# Mutating a nanobody against a HicA family toxin

The target is a type II toxin-antitoxin system HicA family toxin from Pseudomonadota.

Target sequence: MYNIQKKRKGKQKCLPYGYNTWQGGAVKQSEFRRWLESQGVDVTNGTNHLKLRYHDKRSVMPRHPGDEIKDTLRKAILKQLGLN

Starting nanobody, numbered sequentially along the chain: QVQLVESGGGVVQPGRSLRLSCAASGFDFALMVLGWYRQAPGKQRELVARIDIDGRTRNYADSVKGRFTISRDNSKNTMYLQMNSLKPEDTAVYYCAANDAWPDSDEYKYWGQGTQVTVSS

Predicted complex (target, then binder):
């Protein structure tokens, strides 16, 4: 007796590239954090902010995961980390 | 070079309003914790209002709660203080201040030169 399993091609990420720019910066902080982690950004807790490290660069972000992150802030974070 | 420049100070009667502005240049404004401080003659400089990088987390001195509102506009690199129902006790030099959010410090690194607010009849 044997099991036949269908191999399913799945998308590796649920969010397409550029999701964070589709609606004029309408991205939740939790979604942005997950995307940063997928890029290799190390995320640790600070007193008031999440601390972000990527290679020799660092930045911060707010920790209100259900809230949107403003487009101007998200772009500044990406620039500071060299991910833009 | 980092610059913070206050404007909007003046002499007003009690009960009136003023709006202070702080124009910033020379750093990543969106990533700065911002604040307004004031210093009256013979007193220590005190925090009036603070606004975080999210633009929604705000803290106020008890003496100004309900009367003053801090805000920021990252697209204009400008912070504001709306001061309503002014009292003679609000007379002071008002300073804008900014700090990098990374160290989680209450020591502000960047300061403006100050703008005088005088509330008197």
């Amino acid at each position: 007796m044997y099991n036949i399993q269908k191999k399913r091609k799945g998308k590796q990420k649920c969010l397409p590239y550029g999701y964070n720019t589709w609606q004029g910066g309408a991205v939740k902080q939790s979604e942005f954090r997950r995307w940063l982690e997928s890029q290799g950004v190390d995320v640790t807790n600070g007193t008031n902010h999440l601390k972000l490290r990527y290679h020799d660069k660092r930045s911060v972000m707010p920790r209100h995961p259900g809230d949107e992150i403003k487009d101007t802030l998200r772009k500044a974070i990406l620039k500071q980390l060299g991910l833009n | 070079q980092v610059q913070l420049v206050e404007s909007g100070g003046g002499v007003v009667q009690p009960g009136r309003s003023l709006r202070l502005s702080c124009a910033a240049s020379g750093f990543d404004f969106a990533l700065m914790v911002l604040g307004w401080y004031r210093q009256a003659p013979g007193k220590q400089r005190e925090l009036v209002a603070r606004i975080d990088i999210d633009g929604r987390t705000r803290n106020y001195a008890d003496s100004v709660k309900g009367r003053f509102t801090i805000s920021r506009d990252n697209s204009k690199n400008t912070m504001y203080l709306q001061m309503n129902s002014l009292k003679p006790e609000d007379t002071a030099v008002y300073y804008c201040a900014a700090n990098d959010a990374w160290p989680d410090s209450d020591e502000y690194k960047y300061w403006g030169q100050g703008t005088q607010v005088t509330v008197s009849s």

All structures and binding changes here are computational predictions, and none has been confirmed by measurement.

## Candidate 1: G55Q

Put simply, G55Q is predicted to leave the nanobody sticking about as tightly as before. Gly55 in CDR2 only grazes the target's Lys70, and glutamine adds a similarly faint brush with Thr72. The side chain seems to find room but little to hold, and the mutation is not kept.

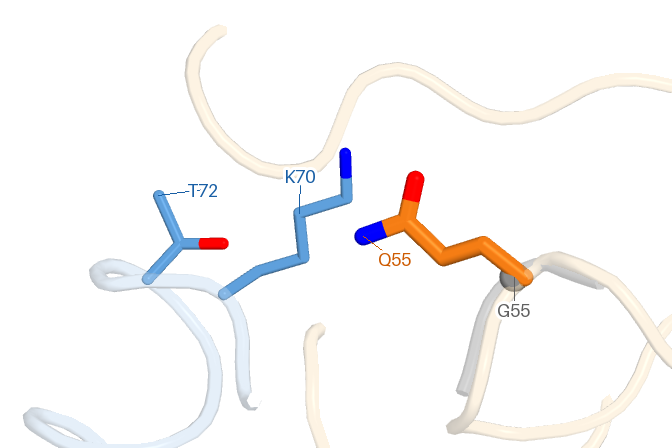
G55Q near Lys70 and Thr72, with the old residue in gray, the new one in orange and target residues in blue. Each close-up shows one of several predicted models, with close polar atoms joined by dashes; a bond that most other predictions lack is treated as absent in the text.

## Candidate 2: W102N

Versus the parent sequence, W102N is predicted to be the weaker binder and is dropped. Trp102 in CDR3 lies across the target's strand residues Lys51, Arg53, Arg58, Ser59 and Val60, with a backbone hydrogen bond to Lys51. Asparagine touches only Lys51 and Val60, and the binder's Asp104 loses its hold on target Thr47 and Asn48. A broad ring probably suits the long hydrocarbon stems of lysine and arginine better than a small amide does.

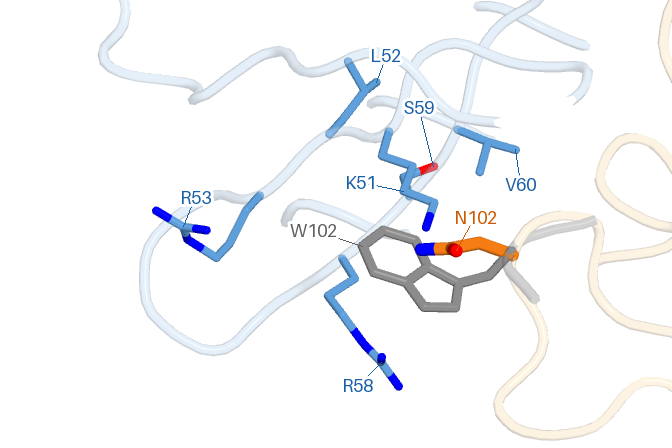
W102N beside target Lys51, Arg53, Arg58 and Val60.

## Candidate 3: D104E

Per the model, binding moves upward after D104E, which joins the parent sequence. Asp104 in CDR3 already hydrogen-bonds to a target loop, through His49 and the backbone of Thr47 and Asn48. Glutamate keeps these links and adds bonds to the His49 backbone and to Asn48. Its extra carbon may seat the carboxylate more fully in the loop.

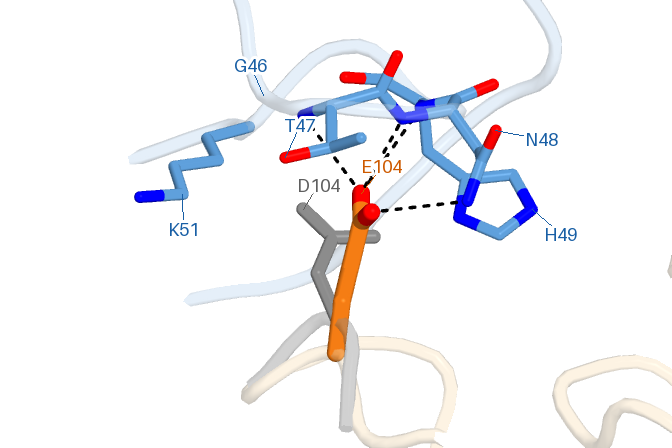
D104E with target residues Gly46 to His49 and Lys51.

## Candidate 4: M32Y and Y108F

Together, M32Y and Y108F are predicted to make the nanobody stick more tightly, and both are carried forward. Neither position 32 in CDR1 nor 108 in CDR3 steadily touches the target, before or after. Elsewhere, Glu104 gains contact with target Gly46 and His49, and the backbone bond between Trp102 and target Lys51 reappears. The effect may be indirect, and neither mutation can be credited alone.

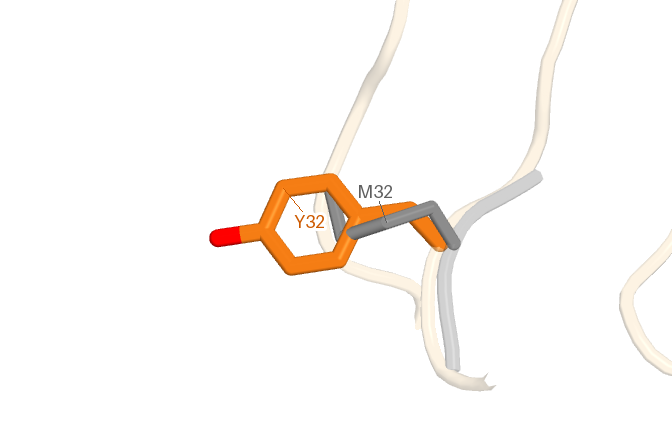
M32Y, with no target residue close enough to draw.

## Candidate 5: V33T and D52T

Against the parent sequence, the variant with V33T and D52T is expected to be much the weaker binder. Asp52 in CDR2 hydrogen-bonds to and rests against the target's His49, which Val33 in CDR1 brushes. Neither threonine makes a steady contact, and framework Asn74 also lets go of target Thr72. Lost support for His49 is a plausible cause, and the pair is discarded.

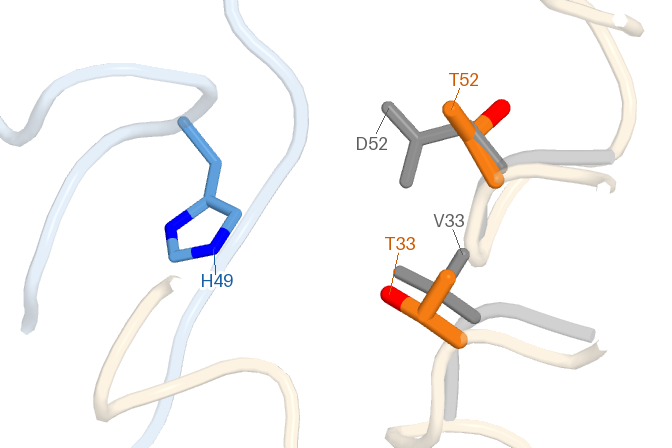
V33T and D52T around target His49.

## Candidate 6: A30W and W102E

Modelled binding moves sharply downward after A30W and W102E, so neither is kept. In CDR1, position 30 trades the target's Leu73 for Thr72 and Ala76 on the same helix, while the binder's Asn74 loses Thr72. Glu102 leaves most of the strand surface for the target's Gly46 to His49 loop, where Glu104 already sits. Its new hydrogen bonds there apparently cannot offset the losses, though either mutation could be responsible.

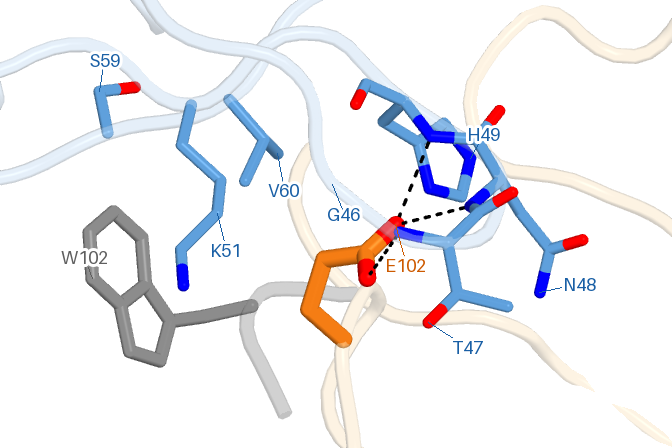
W102E with target Gly46 to His49, Lys51, Ser59 and Val60.

## Candidate 7: A101L

In short, A101L is predicted to loosen the nanobody's grip and is set aside. Ala101 in CDR3 only skims the target's His49 and Val60. Leucine presses against both, but neighboring Trp102 loses its backbone bond to target Lys51. The extra bulk may nudge CDR3 out of position.

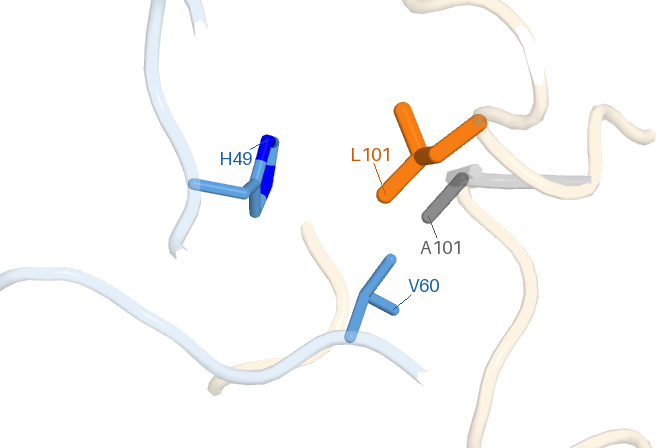
A101L next to target His49 and Val60.

## Candidate 8: W102P

Compared with the parent sequence, W102P is computed to be a far weaker binder and is rejected. Of tryptophan's partners on the target, proline retains only Arg58, and the binder's Glu104 slips from target Gly46 and Thr47. Proline offers much less surface and restricts the backbone, both of which probably hurt here.

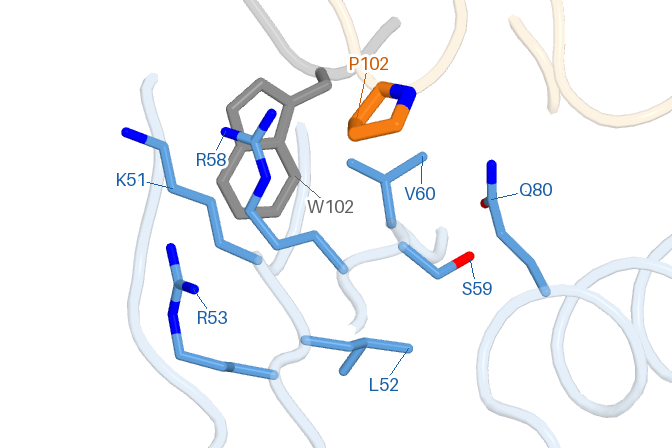
W102P with target Lys51, Arg53, Arg58, Val60 and Gln80.

## Candidate 9: E104T

According to the model, binding falls steeply after E104T, so glutamate stays. Glu104 contacts the target loop all the way from Gly46 to His49, whereas threonine has no stable contact. A short, neutral side chain seems unable to replace a carboxylate that accepts hydrogen bonds from the loop's backbone.

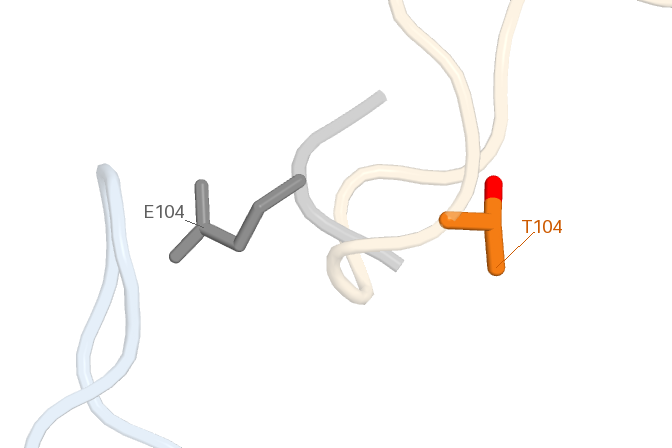
E104T, with the old binder laid onto the new pose and no target residue close enough to draw.

## Candidate 10: A101R

A101R is predicted to make the nanobody stick far less tightly and is not adopted. The variant cannot be placed reliably on the target, so there are no new contacts to interpret. Long, positive arginine may fit poorly where alanine sat beside target His49 and Val60, especially with basic target residues nearby.

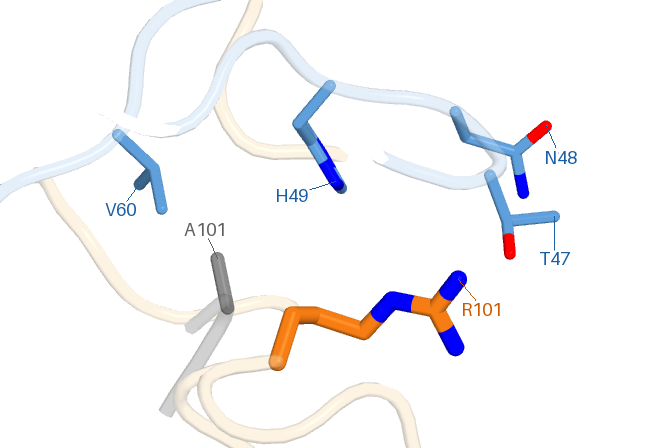
A101R near target Thr47, Asn48, His49 and Val60.

## Candidate 11: W102Y

Versus the parent sequence, W102Y is expected to be a much weaker binder, and tryptophan stays. Tyrosine still meets the target's Lys51, Arg58 and Val60, and even hydrogen-bonds to Arg58. However, it gives up Arg53, Ser59 and the backbone bond to Lys51. An aromatic ring alone appears insufficient without tryptophan's size and shape.

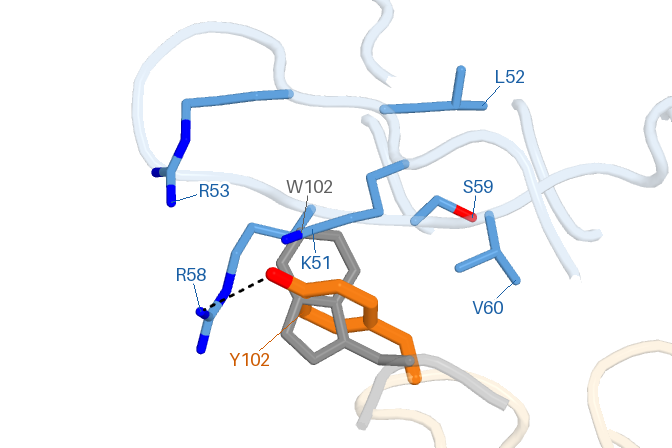
W102Y against target Lys51 to Arg53 and Arg58 to Val60.

## Candidate 12: L31Y and D54E

Computed binding drops a long way after L31Y and D54E, and both are discarded. In the parent sequence, Leu31 in CDR1 nestles against the target helix at Leu73, Ala76 and Gln80, while Asp54 in CDR2 touches target Pro62. Both replacements are larger and could crowd these sites, but the variant's pose is too uncertain to show a cause.

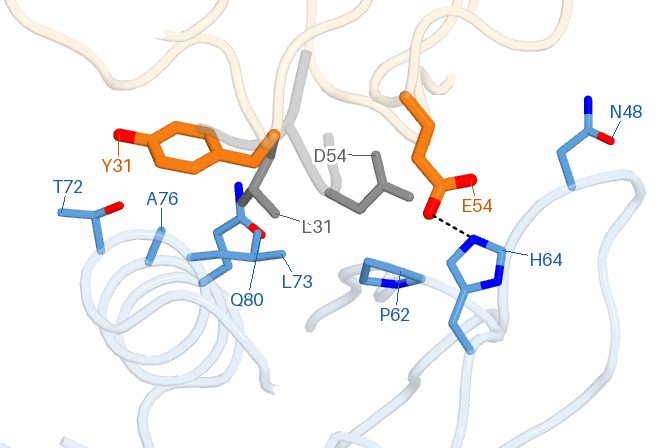
L31Y and D54E with target Pro62, His64, Leu73, Ala76 and Gln80.

## Candidate 13: P103E

Put simply, P103E is predicted to make the nanobody stick more tightly, and it enters the parent sequence. Pro103 in CDR3 has no steady target contact, and glutamate only just reaches the target's Arg58. So faint a contact explains little. Attraction to the positively charged strand surface could contribute, as could freeing the backbone from proline.

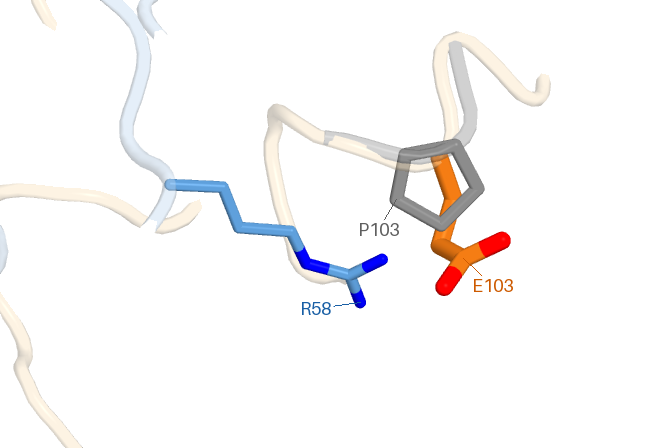
P103E near target Arg58.

## Candidate 14: D52S

Next to the parent sequence, D52S is modelled as a far weaker binder and is dropped. Serine loses both the hydrogen bond and the close fit that aspartate had with the target's His49. A new salt bridge from the binder's Glu103 to target Arg58 does not rescue it. With position 52 now changed alone, the link to His49 looks important.

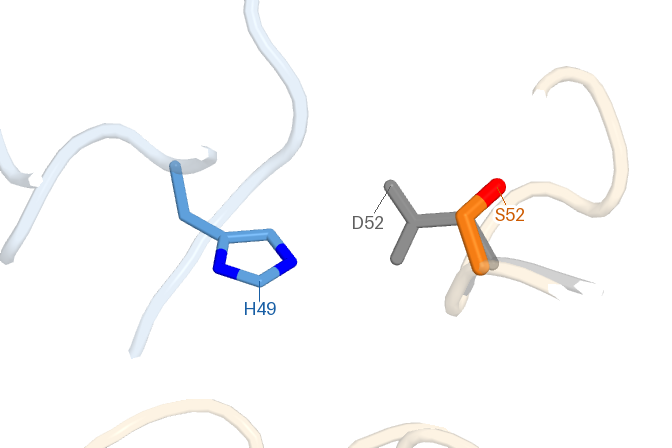
D52S beside target His49.

## Candidate 15: A101M

Per the model, binding moves far downward after A101M, so alanine remains. Methionine leans on the target's His49, but the binder's Asp52 no longer fits against that residue, and Glu104 loses its bond to the His49 backbone. As with leucine, a larger side chain seems to gain contact at its neighbors' expense.

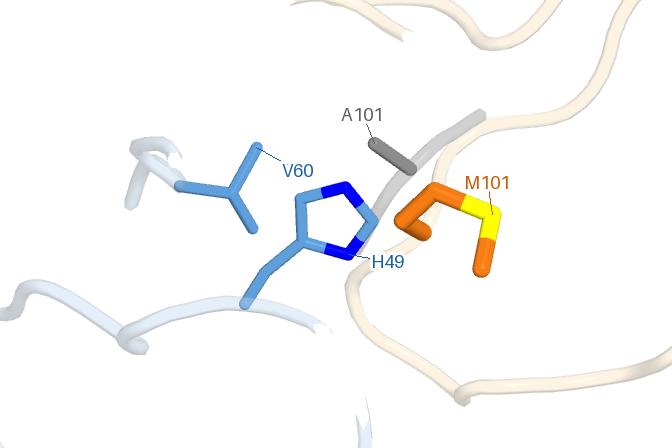
A101M with target His49 and Val60.

## Candidate 16: E104D

E104D is predicted to leave the nanobody holding on about as well as before, and the parent sequence keeps glutamate. Aspartate preserves the bonds to the backbone of target Thr47 and Asn48, loses those to His49 and adds another to Thr47. Glutamate's earlier advantage does not show in this background, suggesting that the carboxylate matters more consistently than the chain length.

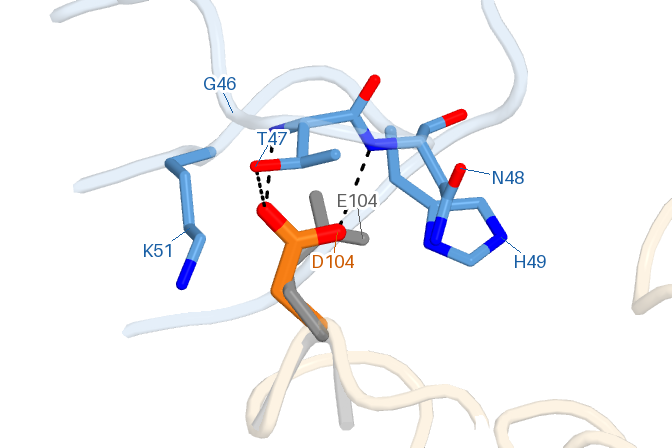
E104D at target Gly46 to His49 and Lys51.

## Candidate 17: A30I

Relative to the parent sequence, A30I is predicted to be the weaker binder and is not kept. Isoleucine retains alanine's contact with the target's Leu73 and adds Thr72. Meanwhile, the binder's Leu31 loses Leu73 and its Asn74 loses Thr72. Bulk at position 30 probably displaces existing contacts along the helix.

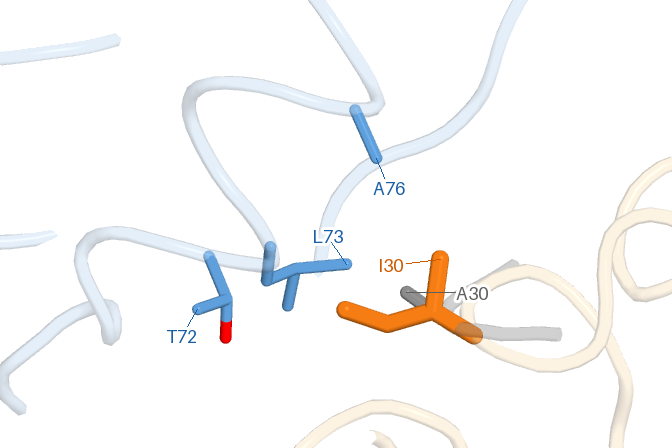
A30I against target Thr72, Leu73 and Ala76.

## Candidate 18: D54Y and A101H

Modelled binding declines steeply after D54Y and A101H, and the pair is rejected. Rings replace small side chains at position 54, beside target Pro62, and at 101, beside target His49 and Val60. No trustworthy pose emerges to explain the result. Crowding at 101 would fit the other mutations there, but D54Y may also contribute.

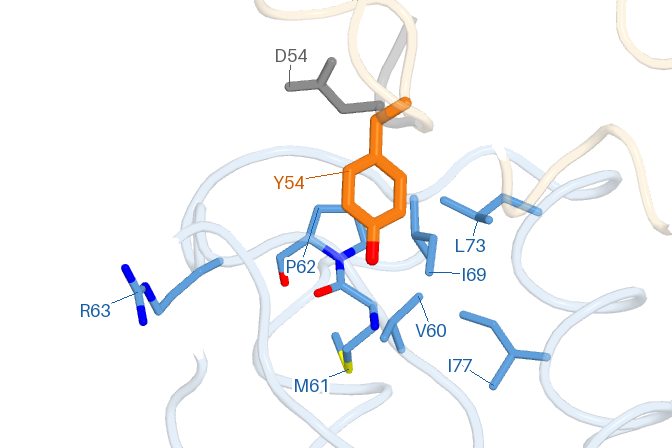
D54Y, with the variant laid onto the earlier design's pose, near target Val60 to Arg63, Ile69, Leu73 and Ile77.

## Candidate 19: E104V

In plain terms, E104V is predicted to make the nanobody stick less tightly, and it is dropped. Valine touches the target's Thr47 but makes none of glutamate's hydrogen bonds to the loop. Like threonine, it points to a preference for an acid here, although its predicted penalty is milder and comes against a different parent sequence.

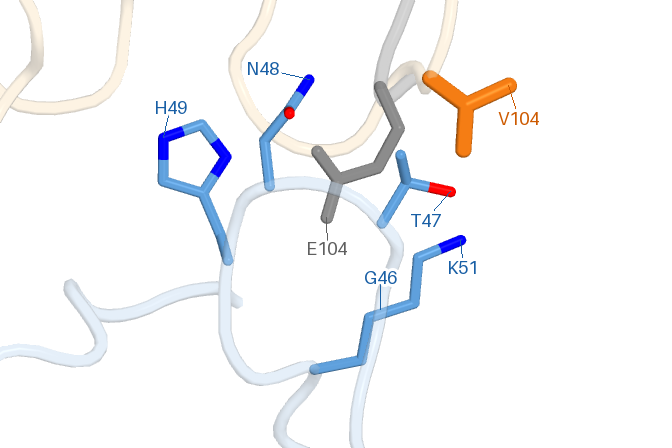
E104V beside target Gly46 to His49 and Lys51.

## The final design: M32Y, P103E, D104E and Y108F

The best design carries M32Y, P103E, D104E and Y108F. It is predicted to bind far better than the starting nanobody, and its interface is modelled with confidence.

Final sequence: QVQLVESGGGVVQPGRSLRLSCAASGFDFALYVLGWYRQAPGKQRELVARIDIDGRTRNYADSVKGRFTISRDNSKNTMYLQMNSLKPEDTAVYYCAANDAWEESDEFKYWGQGTQVTVSS

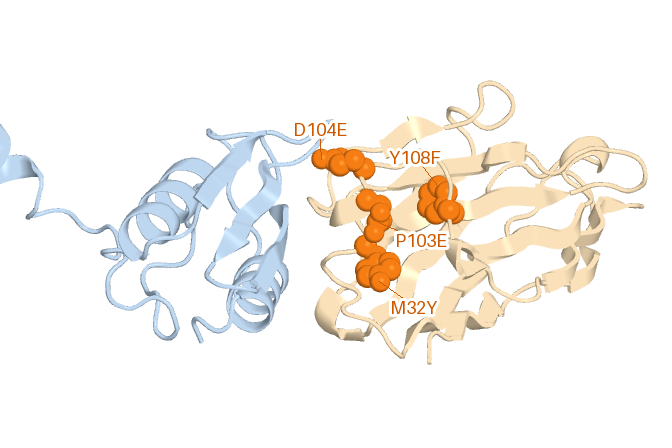
The final complex, with the target in pale blue, the binder in pale orange and the mutated side chains as orange spheres.

## What this target wants from a binder

The predictions favor a binder built around Trp102, Asp52 and an acid at 104. Tryptophan covers the target's strand surface around Lys51, Arg58 and Val60, where even tyrosine falls far short. Asp52 holds the target's His49, while glutamate or aspartate at 104 hydrogen-bonds to the backbone of the same loop.

Around that core, the modelled binder sets hydrophobic Leu31 against the target helix and Ile53 against target His49, Met61 and Pro62. Its Asp28, Arg56 and Asn74 make polar links to target Gln80, Asp67 and Thr72, respectively, though no candidate isolates these supporting residues. The predictions also favor Glu103 and the pairing of Tyr32 with Phe108, despite little or no direct contact.

They disfavor neutral replacements at binder positions 52 and 104, and larger side chains in place of Ala30 or Ala101. Those alanines appear best left small, because the contacts gained by enlarging them repeatedly come with losses elsewhere in the interface.